Q: How can a small protein grip a surface where exposed greasy side chains lie among charged ones?

A: It has to cover the nonpolar patches while leaving nearby charges with water or a partner. That is the problem on ferrous iron transport protein A from Bacillaceae. All structures here are computed, and every stated effect on binding comes from a calculated interface score rather than a measurement.

Q: The target sequence is: MNLMDLELGEHAVIKDMSRMNKWLQQRLIQMGIRNNSKIYVKNRLPFGGPCMLDCEGQCLSIRNKDARCLEVERLSCK

The starting minibinder, our first baseline, is: SLKEYGKKVLDFFKEALKGEKEAIEFVEEKYPELEKLMKEDPAKGVKLMIKILEDLEKEGIKMKIFLKEFAEQMKDVYEIVEKLENQ

The two are predicted to dock like this:
């Protein structure tokens, strides 16, 4: 599943960043974000607007097209 | 509605600045009209947001979010707001 499949506040881990454009991958790496980093969606603007993530306590906003390239796995913890 | 979308955009913008004391102080001092403008004319409000982000970068005010990319995302939001305005 990808980041666009998550609901607001739903926690997940990153499974694969390799489909993201290389510039965004480098930015994530510089922030210390890796596969298995914990994330959740803080906010999402409708009509194809950007979404805002919390990733390991850091705030990041990305376009929907980039969010579709980020493979995630929902955390099963309640 | 356009006004409800404008409210969501304002909240999104504020969330990006949350905890960024220097950036918040800059916006409050230099652009106190932002919230009113977003309520009354969201298209002009988003244009002001883009200018604010550019001014923050110009002033060297650091944020966790990359200001240049966030400004580009707000340009996408401006186009959405204009489409809603024309419906």
């Amino acid at each position: 599943m990808n980041l666009m499949d998550l609901e607001l506040g739903e926690h997940a881990v990153i499974k694969d960043m390799s489909r993201m454009n290389k510039w965004l991958q480098q930015r994530l790496i510089q922030m210390g974000i890796r596969n298995n980093s914990k994330i959740y969606v803080k906010n999402r603007l409708p009509f194809g607007g950007p979404c805002m993530l919390d990733c390991e306590g850091q705030c990041l906003s990305i376009r929907n097209k980039d969010a579709r390239c980020l493979e995630v796995e929902r955390l099963s913890c309640k | 509605s356009l006004k409800e979308y404008g409210k969501k955009v304002l909240d999104f913008f504020k969330e990006a600045l949350k905890g960024e004391k220097e950036a918040i102080e800059f916006v409050e001092e230099k652009y106190p009209e932002l919230e009113k403008l977003m309520k009354e004319d969201p298209a002009k409000g988003v244009k002001l947001m883009i200018k604010i982000l550019e001014d923050l970068e110009k002033e060297g005010i650091k944020m966790k979010i990359f200001l240049k990319e966030f400004a580009e995302q707000m340009k996408d939001v401006y186009e959405i707001v204009e489409k809603l305005e024309n419906q």

Mutations are always in the binder. What does Y5F do?

A: Tyr5, in helix 1, rests on the target's Pro46 and Phe47 and hydrogen-bonds to the Pro46 backbone. The variant scores level with the baseline and is not kept. Phenylalanine retains the packing without the bond, so the hydroxyl seems dispensable.

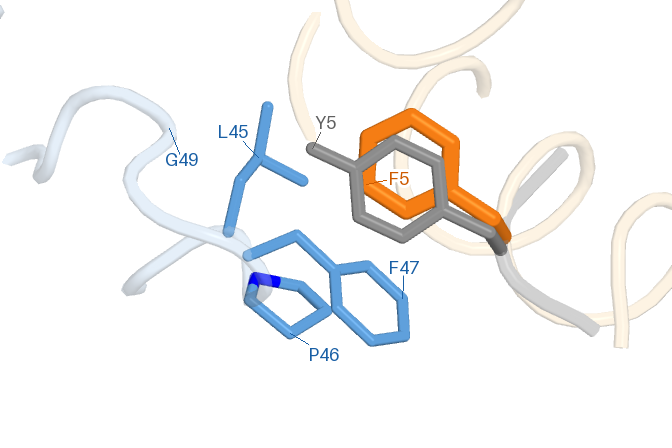
Y5F near the target's Pro46 and Phe47, with the old side chain gray, the new one orange and target residues blue. In every panel, a dashed line is a polar contact in that particular model; only those that persist from model to model count as bonds in the text.

Q: What about F12S?

A: Phe12, also in helix 1, covers the target's Asn43, Leu45, Pro50, Cys51 and Met52. Serine scores far below the baseline. No reliable binding pose emerges, probably because so small a side chain leaves this largely nonpolar patch bare.

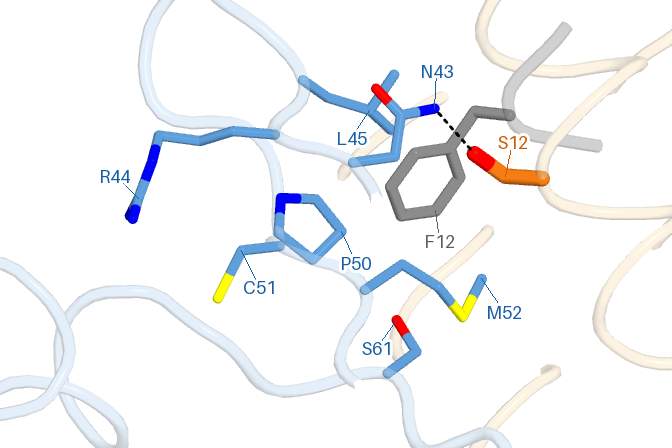
F12S beside the target's Leu45, Pro50 and Met52.

Q: And E69I?

A: Glu69, in helix 5, lies against the target's Trp23, near the similarly charged Asp66. This scores below the baseline. Isoleucine touches the target's Arg27 instead of Trp23, so removing the charge is apparently not enough.

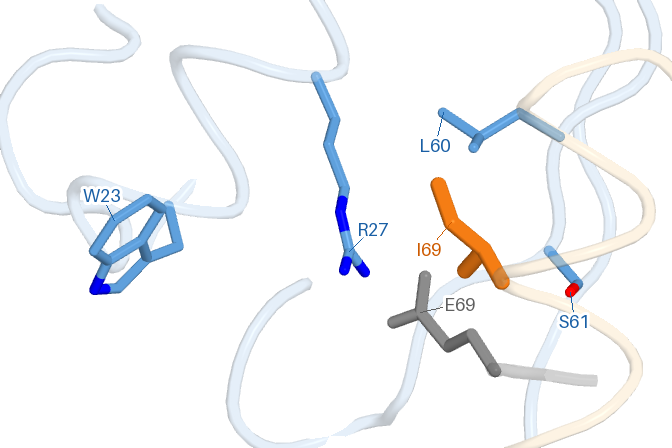
E69I with the target's Trp23 and Arg27.

Q: How does K8F+F66W+E69D fare?

A: Lys8 touches the target's Pro46, the loop residue Phe66 meets its Arg27, and Glu69 its Trp23. Together they score below the baseline. Both new rings keep the old partners and Asp69 forms a salt bridge with the target's Arg63, but the binder's Glu15 loses its hydrogen bond to Asn43. No single cause can be isolated.

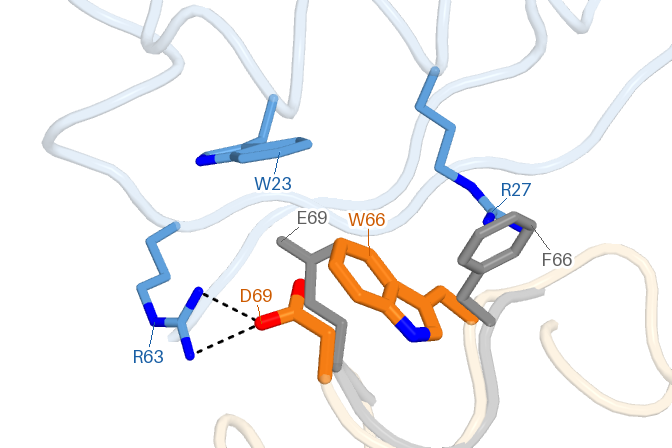
E69D and F66W with the target's Trp23, Arg27 and Arg63.

Q: What happens with E15R?

A: Glu15, in helix 1, forms a salt bridge with the target's Lys42, bonds to Asn43 and touches Met52. The score falls far below the baseline. Arginine reaches the Lys42 backbone and packs against Asn43 and Met52, but that probably cannot replace the charge pairing.

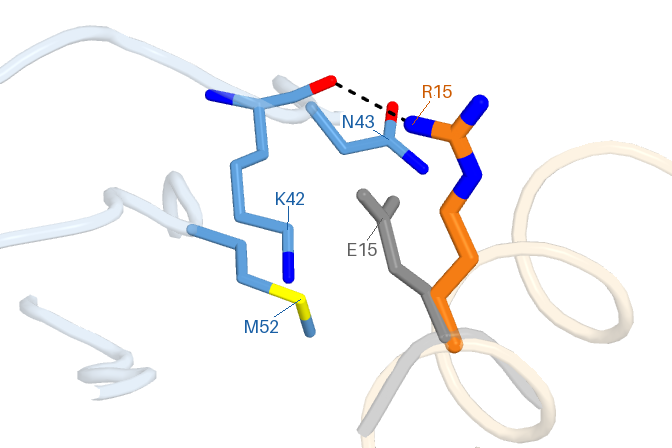
E15R beside the target's Lys42, Asn43 and Met52.

Q: And A16M+E69D+I80E?

A: Ala16 grazes the target's Met52, Glu69 meets Trp23, and Ile80 lies on Phe47. The variant scores below the baseline. Met16 gains packing against Met52, Leu60 and Ser61, but Asp69 makes only faint contact, and the binder's Val77 leaves Pro50. Glu80 still meets Phe47, where a charge may be unwelcome.

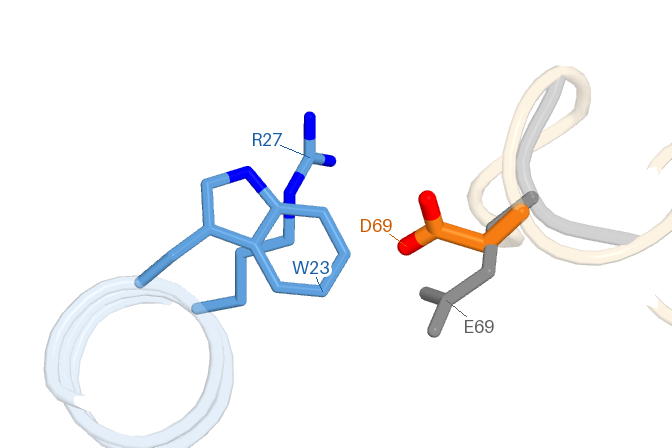
E69D near the target's Trp23 and Arg27.

Q: What does I80Y do?

A: Ile80, in helix 5, contacts the target's Phe47. Tyrosine scores about even with the baseline and is not adopted. It covers Phe47 too, suggesting room for a ring, although the binder's Tyr5 and Lys8 lose interactions with Pro46.

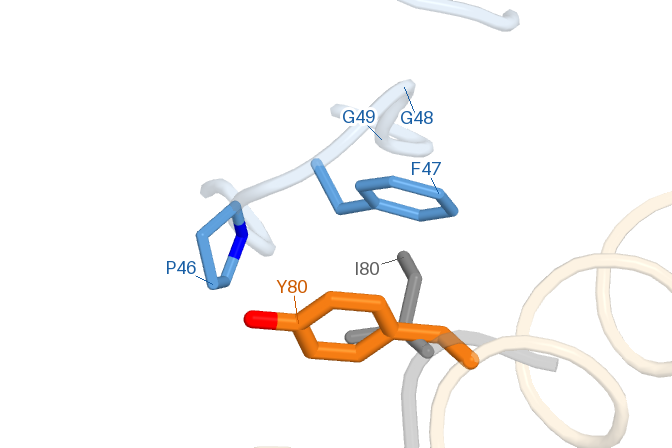
I80Y beside the target's Phe47.

Q: How about K8E+F12W+F70W?

A: Lys8 touches the target's Pro46, Phe12 covers the patch around Pro50, and Phe70 meets Ser61. This combination scores far below the baseline. Glu8 keeps Pro46, Trp12 trades Cys51 for Ser61, Trp70 hardly reaches Ser61, and Glu15 loses its Asn43 bond. The bulkier rings may disturb the fit.

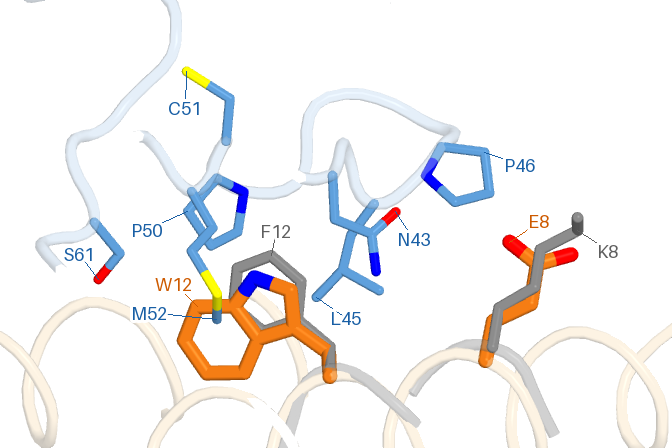
F12W and K8E with the target's Leu45, Pro46, Pro50 and Met52.

Q: And A16V+K64R+E69Y?

A: Ala16 brushes the target's Met52, the loop residue Lys64 has no lasting contact, and Glu69 lies on Trp23 near Asp66. The variant scores above the baseline and replaces it. Tyr69 packs against the target's Trp23, Leu24, Ile62, Arg63 and Asp66, and hydrogen-bonds to Asp66 and the Arg63 backbone. Val16 and Arg64 add little contact, so a ring with a polar tip is the likeliest explanation, though it is not tested alone.

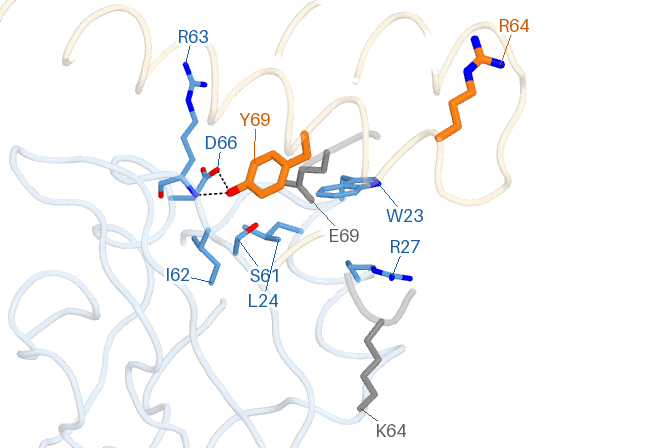
E69Y and K64R with the target's Trp23, Ile62, Arg63 and Asp66.

Q: From there, what does K8G+F12V+E15R do?

A: Lys8 meets the target's Pro46, Phe12 its nonpolar patch, and Glu15 its Lys42 and Asn43. The result scores far below the new baseline. Gly8 loses Pro46, Val12 reaches only Leu45 and Met52, and Arg15 puts positive charge beside Lys42. Lost packing and repulsion plausibly add up.

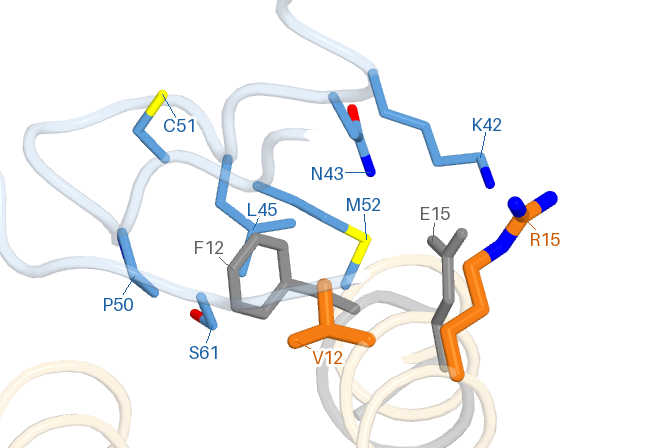
F12V and E15R with the target's Lys42, Leu45 and Met52.

Q: What about V9I+E15L+Y69M?

A: Val9 touches the target's Leu45, Glu15 pairs with Lys42, and Tyr69 spans Trp23 to Asp66. It scores far below the baseline. Ile9 keeps Leu45, but Leu15 offers only packing and Met69 merely skims Leu24. Greasy side chains seem poor substitutes for these polar bonds.

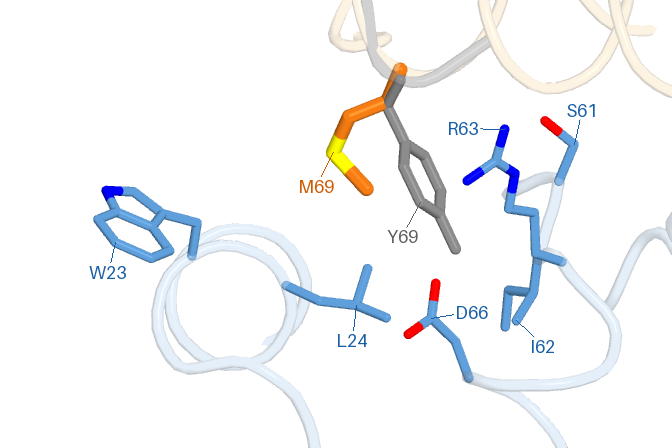
Y69M among the target's Trp23, Leu24 and Asp66.

Q: And K8Q+I65L+Y69D?

A: Lys8 rests on the target's Pro46, Ile65 has no stable partner in this baseline, and Tyr69 bonds to Arg63 and Asp66. The score drops below the baseline. Gln8 and Leu65 change little, while Glu15 loses its Asn43 bond. Asp69 gives up the ring's contacts and sets negative charge near Asp66, the probable cost.

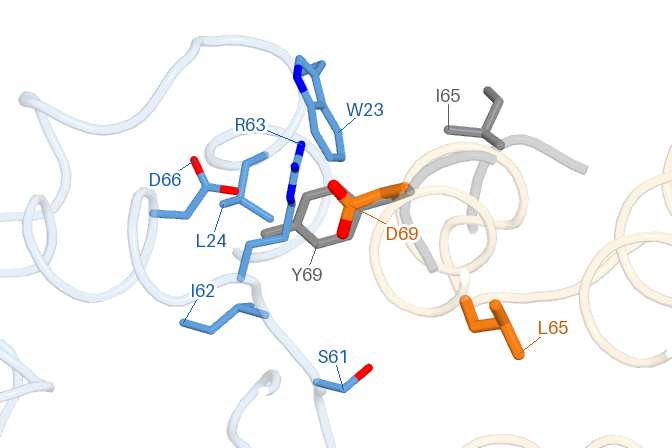
Y69D and I65L with the target's Trp23, Arg63 and Asp66.

Q: What does F66R do?

A: The binder's Phe66 now only grazes the target's Trp23. Arginine scores above the baseline and is carried forward. It packs against Trp23, perhaps gaining from the attraction between a cation and an aromatic ring, despite the like charge of the target's Arg27 nearby.

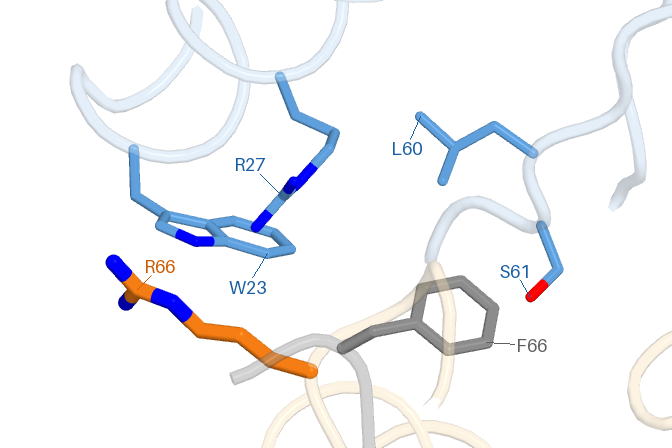
F66R beside the target's Trp23 and Arg27.

Q: How does E15K+V16Q+D76E fare?

A: Glu15 pairs with the target's Lys42, Val16 brushes Met52 and Ser61, and Asp76 in helix 5 pairs with Arg63. This scores far below the updated baseline. Gln16 gains a hydrogen bond to Ser61, but both salt bridges vanish, which likely outweighs it.

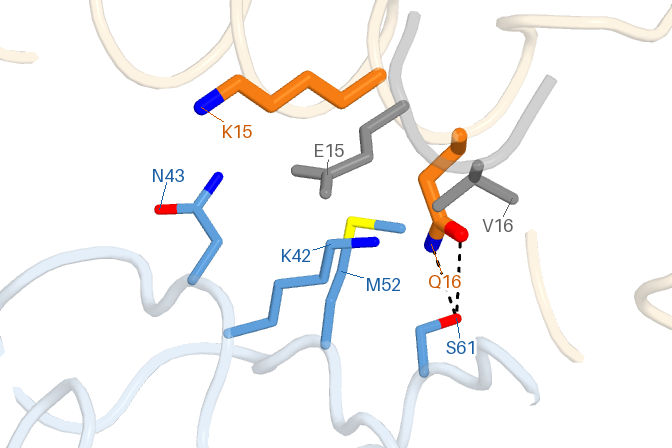
E15K and V16Q with the target's Lys42, Asn43 and Ser61.

Q: What about F12Y+E15D+E72Y?

A: Phe12 covers the target's nonpolar patch, while Glu15 and Glu72 form salt bridges with its Lys42 and Arg63. The variant scores far below the baseline. It has no trustworthy pose, so contacts cannot explain the fall, although two of the mutations are chemically modest.

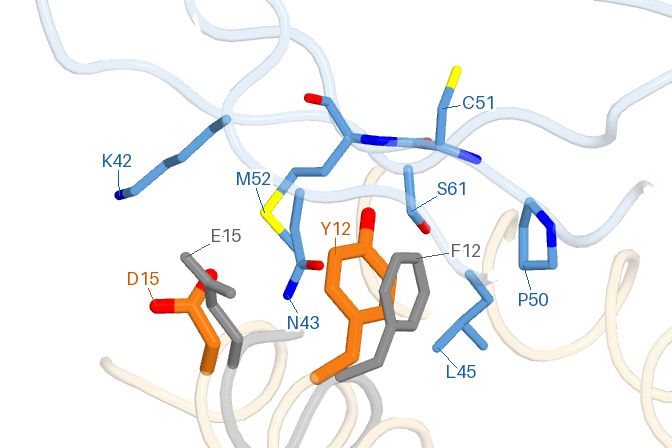
F12Y and E15D, laid onto the earlier design's pose, near the target's Lys42, Pro50 and Met52.

Q: And K8R+F12H+L84M?

A: Lys8 touches the target's Pro46, Phe12 spreads across Pro50 and its neighbours, and Leu84 meets Phe47. Together these score far below the baseline. Arg8 bonds to the Arg44 backbone and His12 to Ser61, but His12 covers less, Met84 loses Phe47, and Glu15 loses its Asn43 bond. The new bonds apparently do not repay those losses.

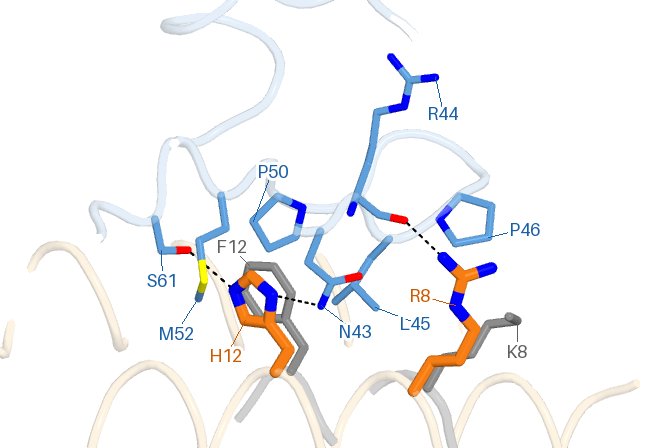
F12H and K8R with the target's Arg44, Pro46, Pro50 and Ser61.

Q: What happens with E15K+R64K+Y69E?

A: Glu15 binds the target's Lys42 and Asn43, Arg64 just reaches Arg27, and Tyr69 bonds to Arg63 and Asp66. The score lands far below the baseline. No dependable pose is found, plausibly because Lys15 and Glu69 would each face a like charge.

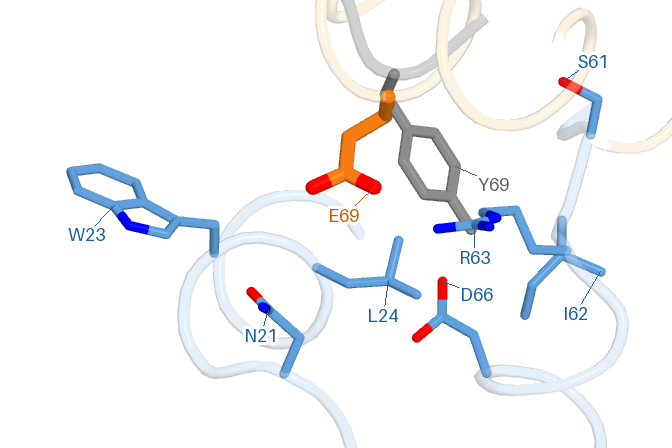
Y69E near the target's Trp23, Arg63 and Asp66.

Q: Which design is best overall?

A: The one carrying A16V+K64R+F66R+E69Y, which scores above the start and has a confidently predicted interface.

Its sequence is: SLKEYGKKVLDFFKEVLKGEKEAIEFVEEKYPELEKLMKEDPAKGVKLMIKILEDLEKEGIKMRIRLKYFAEQMKDVYEIVEKLENQ

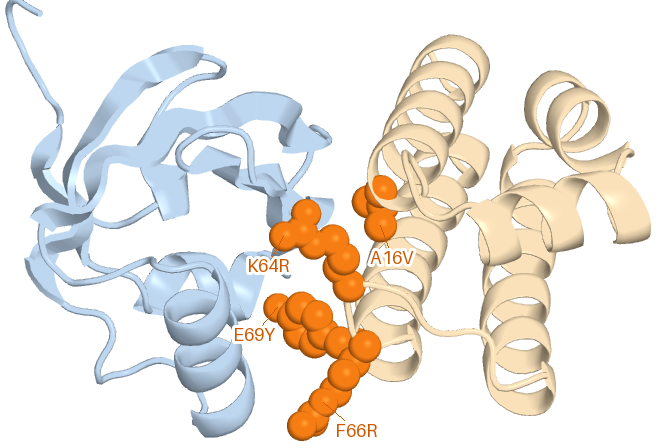
The final complex, with the target pale blue, the binder pale orange and side chains that differ from the start as orange spheres.

Q: What does this target want from a binder?

A: In helix 1, the predictions favor phenylalanine at 12 over the target's Leu45, Pro50 and Met52, and glutamate at 15 beside its Lys42 and Asn43. Every variant altering either scores far lower, though only F12S and E15R are tested alone.

At the target's Trp23, they favor arginine at binder position 66 and tyrosine at 69, whose hydroxyl offers polar bonding beside Arg63 and Asp66. The best model also keeps acids at 72 and 76 for Arg63, and Gln73 bonded to Ser61, an untested contact. Around the target's Phe47, position 5 accepts either phenylalanine or tyrosine, and 80 isoleucine or tyrosine.

The predictions argue against shrinking position 12, placing positive charge at 15, or trading Tyr69 for an acidic or purely greasy side chain.